A tyrosine on one of the target's helices, with a proline just before it and a phenylalanine one turn later, offers a binder both an aromatic surface and a hydroxyl group for hydrogen bonding. It belongs to a polymerase beta nucleotidyltransferase domain-containing protein from Heyndrickxia coagulans, of which the sequence here may be a single domain. Every structure and outcome below reflects how a computer model sees the interface, and none comes from an experiment.

Target sequence: MRREIIAFLKEKIDPDFIIVRFVCKRYARPDSDVDIAFYKEGGILAPYECFLFAQELADRLNKDVDLIDLNQAPTVFQAQIFATGIVMDMKNENALNVKRMLAYRLYAKLNEERA

Starting binder, a 71-residue minibinder: SRPLTPEEVEALLRGQAEFHAGVIDEIADLARNSDEPDGEALSRLLLDLWDDFKRAQKAFFRGIADDERRQ

Predicted structure:
């Protein structure tokens, strides 16, 4: 599964990094089995293309897949995926570290102690 | 029915992004400027809104993809 995800995304998008989260079925009615987030600097992937790639990948994996472009996701989601997901591929560690720190900055603001 | 023009696709993408960003920014600002409820509760609300947006977008794109396969 991991190699297949990496190979597919490298061919179609060539992202700077990939994060994968396997969704727990015990949570009330998740829409996917696997959340796959990617980041590409200067990315121009149209949301419909992203949807079609997710459908093709879902067919290959025989699982429900959400494919998320981090450039088009809210910061609270980015913080969650960095906290709960597994980095599966990384061409640019600096890009990953910068994006994680920015996402955690918003998360820290939302979870600041009551003072 | 008919395929979307490039201008219609761009407008849809921009409208979705602006709506989403605007809602998240407003909620984050409200949380910053008040005696806050639990930050975890606010994060859950924002994630639920994102899930609703994703579900609606997938249903929309599914319809387009189904029409194209039938053509």
């Amino acid at each position: 599964m991991r190699r297949e995800i990496i190979a597919f995304l490298k061919e179609k998008i060539d992202p700077d990094f990939i994060i994968v989260r396997f969704v727990c079925k015990r949570y009330a009615r998740p829409d996917s089995d696997v959340d796959i987030a990617f980041y590409k600097e200067g990315g121009i992937l149209a949301p419909y293309e992203c949807f079609l790639f997710a459908q093709e990948l879902a067919d290959r994996l025989n699982k429900d897949v959400d494919l998320i472009d981090l450039n088009q996701a809210p910061t609270v989601f980015q913080a969650q995926i960095f906290a709960t997901g597994i980095v599966m591929d990384m061409k640019n560690e600096n890009a990953l570290n910068v994006k994680r720190m920015l996402a955690y900055r918003l998360y820290a603001k939302l979870n600041e102690e009551r003072a | 029915s008919r395929p979307l023009t490039p201008e219609e696709v761009e407008a849809l993408l921009r409208g979705q992004a602006e709506f989403h960003a605007g809602v998240i920014d407003e909620i984050a600002d409200l949380a910053r400027n008040s005696d806050e409820p639990d930050g975890e509760a606010l994060s859950r609300l924002l994630l639920d809104l994102w899930d609703d947006f994703k579900r609606a977008q997938k249903a929309f794109f599914r319809g387009i993809a189904d029409d194209e396969r039938r053509q």

The binder has two helices, and the second makes most of the starting contacts. Its Phe61 rests against the tyrosine, target Tyr48, and the neighbouring Pro47 and Phe51. Binder Leu47 and Trp50 cover another largely nonpolar patch around target Pro74, Val76 and Phe77. Salt bridges join binder Asp38, Arg55 and Lys58 to target Arg114, Asp31 and Asp66, respectively.

Each step makes one substitution in the binder and compares the result with the reference, the best design up to that point. The starting design is the first reference.

Step 1 is T5S, which is predicted to be neutral. Binder Thr5 sits in the loop before the first helix and has no lasting contact with the target, nor does the serine. The exchange keeps a hydroxyl and removes a methyl group that the interface does not appear to use. The reference stays as it is.

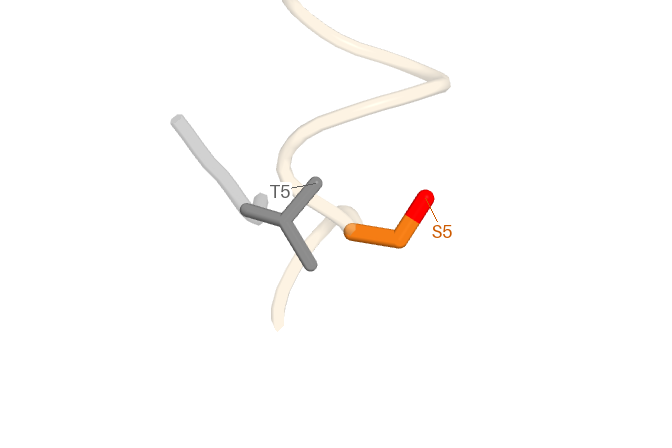
T5S in close-up, with the old side chain gray and the new one orange; target residues, blue in these views, are too distant to be drawn here. Here and below, any dashes link polar atoms that lie close in one sampled model; the text goes by what most predictions agree on, which may be fewer bonds.

In step 2, R44N leaves predicted binding unchanged. Neither the long, charged arginine nor the short, neutral asparagine engages the target consistently from this position in the second helix. Elsewhere, binder Arg14 comes to lie against target Ile44 and Pro47, with no evident benefit. The substitution is not kept.

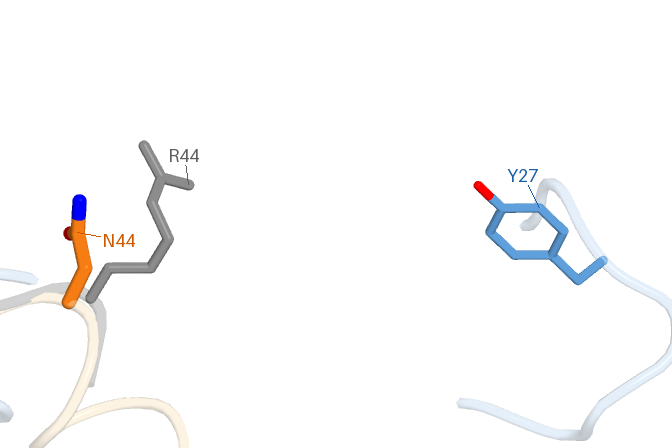
The R44N substitution, shown with target Tyr27.

Step 3 tries K54G, and the predicted effect is neutral. Binder Lys54, in the second helix, only grazes target Asp66, so glycine has little contact to lose. Some contacts appear farther away, including a salt bridge from binder Arg32 to target Glu113. Glycine generally destabilizes helices, but no net cost shows here, and the reference keeps its lysine.

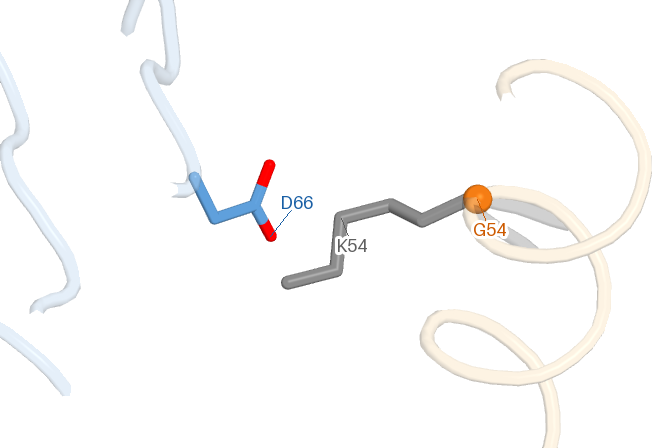
Binder position 54 in K54G, with target Asp66.

With D38M in step 4, predicted binding is unchanged. Binder Asp38, in the loop between the helices, forms a salt bridge with target Arg114. Methionine cannot do that and instead leans on target Leu110. Either the nonpolar contact compensates for the lost charge pair, or neither contributes much. Asp38 remains.

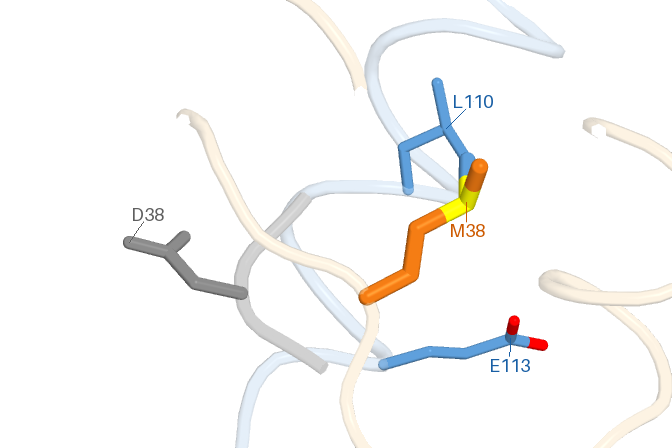
D38M with target Leu110 and Glu113, the old binder superimposed on the new pose.

Step 5, E36D, is predicted to be neutral. Binder Glu36 lies in the same loop and has no stable partner on the target. Aspartate keeps the charge on a shorter side chain, but the model cannot place this variant confidently, so its contacts cannot be interpreted. It is not carried forward.

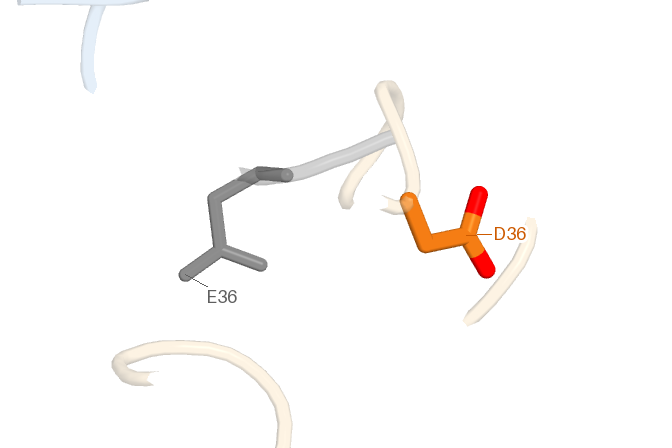
E36D, with the variant superimposed on the earlier design's pose and no target residue near enough to draw.

Step 6 introduces S43Y, with no change in predicted binding. Binder Ser43, early in the second helix, lightly brushes target Val76, Tyr107 and Leu110. The much larger tyrosine packs against Val76 and Tyr107 and hydrogen bonds to the backbone of target Gln80. These contacts look useful, and they do not explain why the design fares no better. A fuller interface is not automatically a more favorable one, and Ser43 stays.

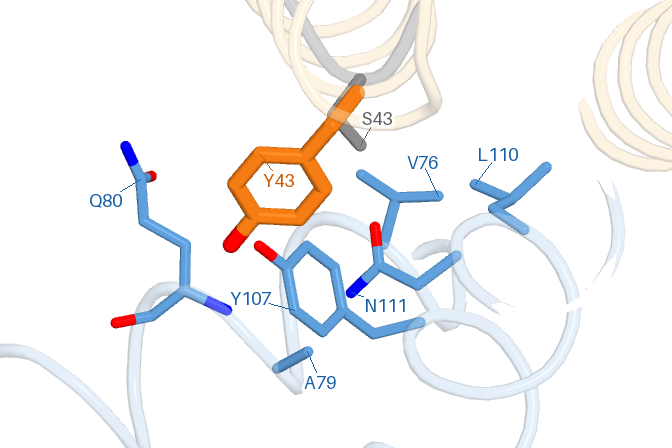
S43Y among target residues including Val76, Gln80, Tyr107 and Leu110.

In step 7, F61N is predicted to impair binding. Binder Phe61, late in the second helix, lays its ring against target Pro47, Tyr48 and Phe51. Asparagine is smaller and polar, a poor chemical match for those three rings. The variant has no reliable pose, so the loss of nonpolar packing is an inference from what phenylalanine was doing. The substitution is rejected.

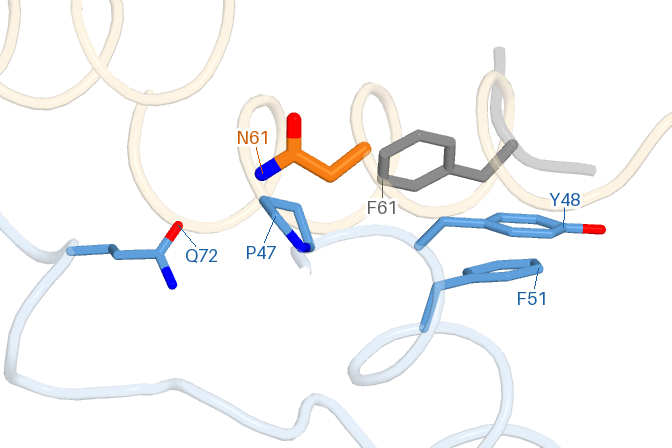
F61N with target Pro47, Tyr48, Phe51 and Gln72, the variant superimposed on the earlier design's pose.

The substitution in step 8 is K58R, and its predicted effect is neutral. Binder Lys58, in the second helix, lies along target Phe51 and pairs with Asp66. Arginine does both and also forms a salt bridge with target Asp31. Either long, positive side chain seems to fit, and the extra pairing may add little because exposed charges are already well solvated by water. The reference is unchanged.

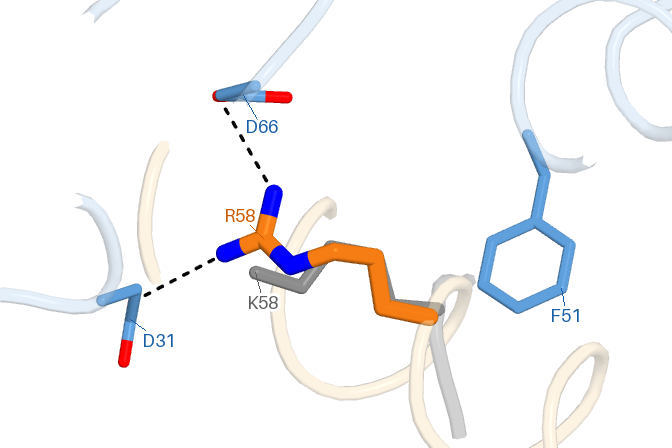
K58R beside target Asp31, Phe51 and Asp66.

Step 9 tests D38W, which is predicted to be neutral. Tryptophan removes the charge that pairs this binder loop position with target Arg114, and the variant's pose is too uncertain to say what the ring does instead. Together with the methionine result, this suggests that the starting design does not depend on that salt bridge. Asp38 is retained.

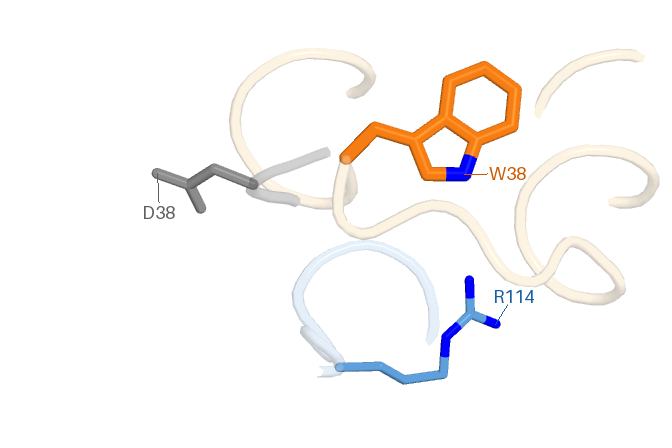
The D38W substitution, shown with target Arg114.

For R55N, step 10, predicted binding is again unchanged. Binder Arg55 reaches from the second helix to form a salt bridge with target Asp31, whereas asparagine finds no regular partner. The first helix meanwhile gains contacts with target Pro47, Ala73 and Thr75. The bridge may be dispensable, or these gains may offset its loss. The starting design is still the reference.

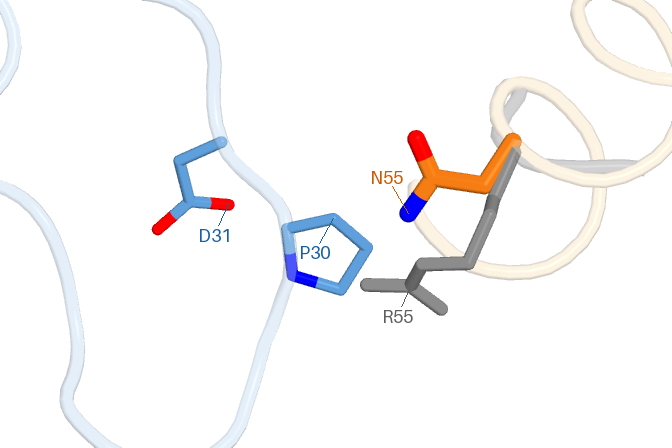
R55N next to target Pro30 and Asp31.

Step 11 is H20R, which is predicted to improve binding by a large margin. Binder His20, in the first helix, makes no sustained contact with the target. Arginine packs against target Pro47 and hydrogen bonds to the backbone of Gln72. Its long nonpolar stem suits the proline ring, while its guanidinium tip is a good donor for a backbone carbonyl.

Other contacts follow: binder Ile27 meets target Pro74, and the backbone at binder Ala31 and Ser34 hydrogen bonds with target Arg114. A plausible reading is that arginine links the two nonpolar patches and helps seat the whole first helix. This design becomes the reference.

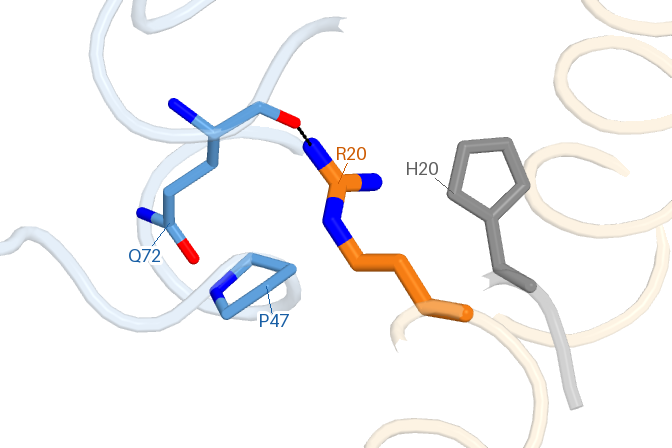
H20R with target Pro47 and Gln72, the old binder superimposed on the new pose.

In step 12, S43D is predicted to be beneficial. In the current reference, binder Ser43 rests against target Tyr107. Aspartate keeps that contact, adds one with Val76 and hydrogen bonds to Tyr107, whose hydroxyl is a natural donor for a carboxylate. Elsewhere, binder Arg32 settles against target Leu110 and forms a salt bridge with Glu113. Binder Ser34 loses its bond to Arg114, binder Leu42 leaves Leu110, and binder Lys58 gives up its pairing with Asp66.

The new hydrogen bond may explain the gain, though the wider rearrangement could contribute too. Tyrosine also reached Val76 and Tyr107 from this position, without that bond and without benefit, but it was tested before Arg20 was present. The reference now carries both H20R and S43D.

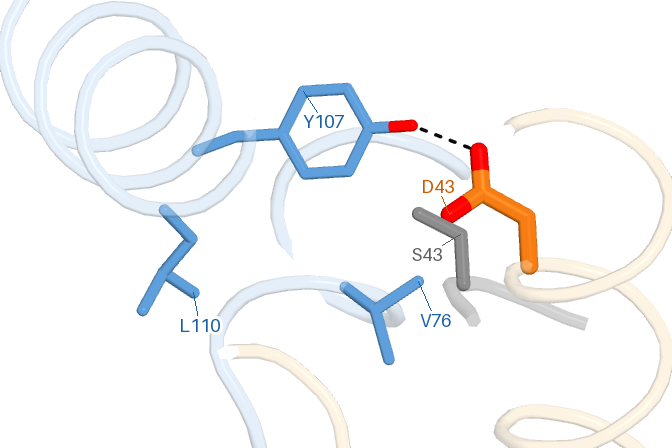
S43D beside target Val76, Tyr107 and Leu110.

Step 13 makes A28N, and the predicted effect is strongly negative. Binder Ala28, in the first helix, just skims target Leu110, and asparagine holds no contact there. The binder shifts as a whole: its Ala17 and Arg20 leave target Pro47, and its Leu13 leaves Tyr48. New contacts elsewhere, such as binder Pro37 against target Arg114, do not make up the difference. Asparagine is bulkier and less suited to a helix than alanine, so it may disturb how this helix sits. Ala28 is kept.

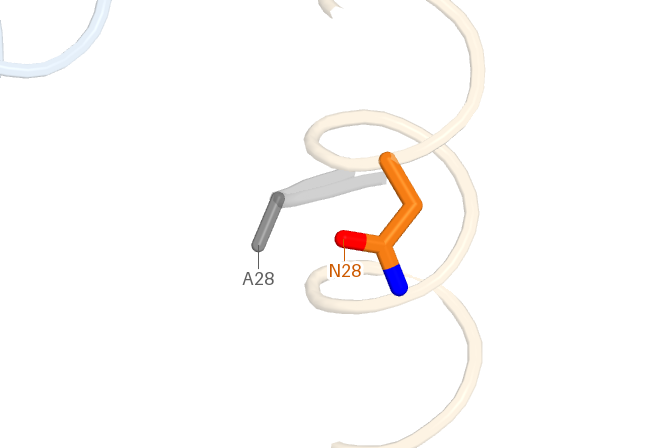
A28N, with the old binder superimposed on the new pose and no target residue within drawing range.

With R20H in step 14, predicted binding is sharply reduced. This restores the original histidine while keeping binder Asp43. The packing on target Pro47 and the hydrogen bond to the Gln72 backbone both vanish, and the pose moves. Binder Leu13, Ala17 and Ile24 lose their respective contacts with target Tyr48, Pro47 and Gln72, although other first-helix contacts form. The reversal supports the idea that Arg20 anchors this helix, a role Asp43 does not appear able to cover. The reference stands.

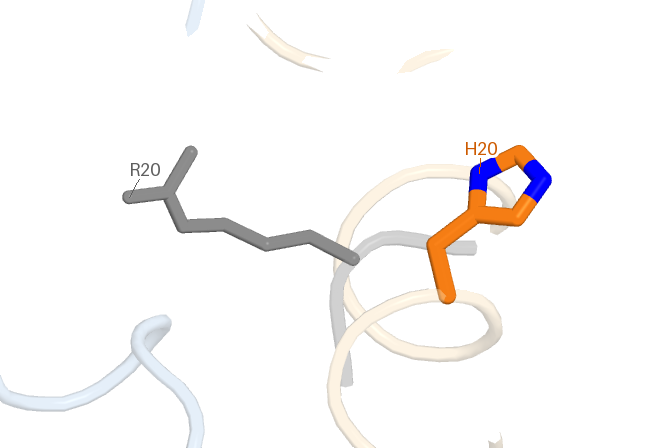
R20H, with the old binder superimposed on the new pose and no target residue close enough to show.

Step 15, F61L, is predicted to be strongly deleterious. Leucine still touches target Tyr48 and Phe51 but no longer reaches Pro47, and a new contact from binder Arg62 to Phe51 does not compensate. Since leucine is hydrophobic, nonpolar character alone seems insufficient here. The size and flat face of phenylalanine probably matter, and it stays.

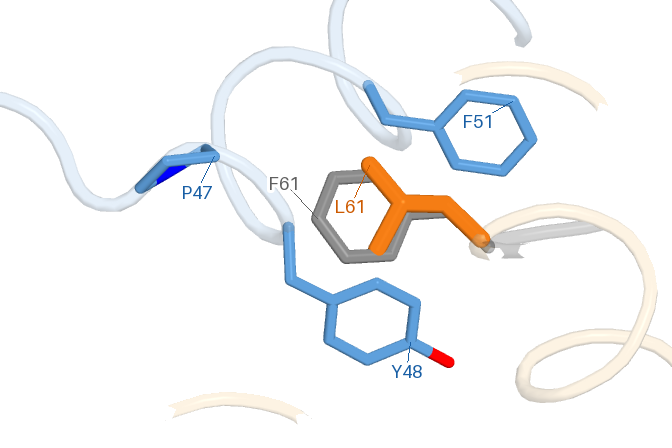
F61L against target Pro47, Tyr48 and Phe51.

In step 16, A65I is predicted to impair binding severely. Binder Ala65, near the end of the second helix, hydrogen bonds through its backbone to target Tyr48. Isoleucine packs against Tyr48, Phe51 and Leu52, but that bond disappears. Binder Ile64 also loses Tyr48, and binder Ala17 and Ile24 lose target Pro47 and Ala73. The branched side chain likely acts as a wedge, gaining contacts of its own while spoiling the close fit around it. The reference keeps alanine.

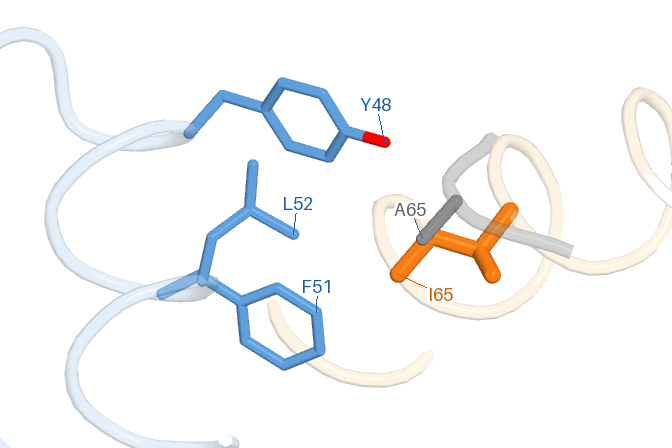
A65I with target Tyr48, Phe51 and Leu52.

Step 17 tries F61M, for which predicted binding is greatly reduced. Methionine touches the same target residues as phenylalanine, Pro47, Tyr48 and Phe51, and binder Arg62 gains a hydrogen bond to target Gln55. The list of partners therefore does not explain the loss. Taken with the asparagine and leucine results, it suggests that a rigid aromatic ring fits this surface in a way a flexible chain cannot. Phe61 is retained.

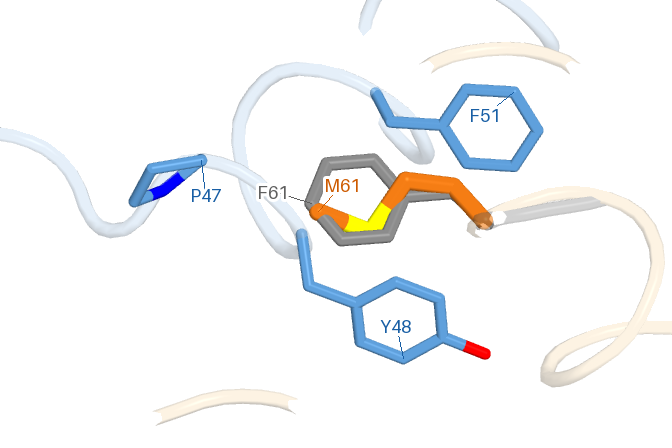
F61M against target Pro47, Tyr48 and Phe51.

The best design overall is the one from step 12, combining H20R and S43D. Its predicted binding is much improved over the start, and its interface is modelled with confidence.

Final binder: SRPLTPEEVEALLRGQAEFRAGVIDEIADLARNSDEPDGEALDRLLLDLWDDFKRAQKAFFRGIADDERRQ

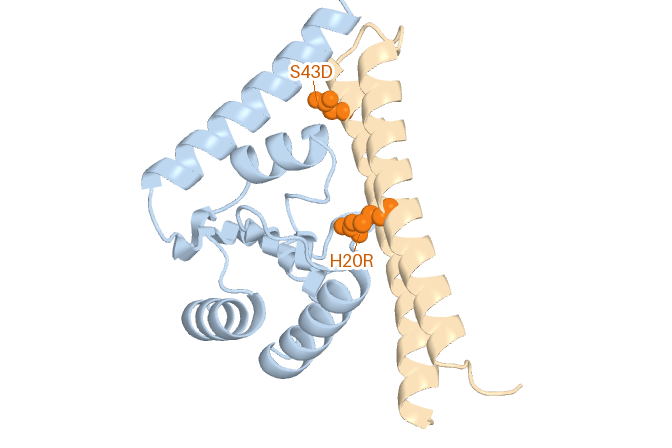
The whole final complex, with the target pale blue, the binder pale orange and the side chains that differ from the start as orange spheres.

Against this target, the predictions favor a close fit around its Pro47, Tyr48 and Phe51. That means phenylalanine at binder position 61 and a small residue at 65, leaving the backbone free to bond with Tyr48. They also favor arginine at binder position 20, spanning target Pro47 and the Gln72 backbone, and aspartate at 43, bonding with target Tyr107. Binder Ile24, Ile27, Leu47 and Trp50 supply nonpolar cover for the patch around target Pro74, Val76 and Phe77, though none was substituted, so their importance is inferred from contacts alone.

The salt bridges from binder positions 38 and 55 appear replaceable, at least in the starting design, and an extra one from 58 brings no predicted gain. What the predictions disfavor is a nonaromatic replacement at 61, branched bulk at 65, histidine at 20, and asparagine in place of the small, helix-forming alanine at 28.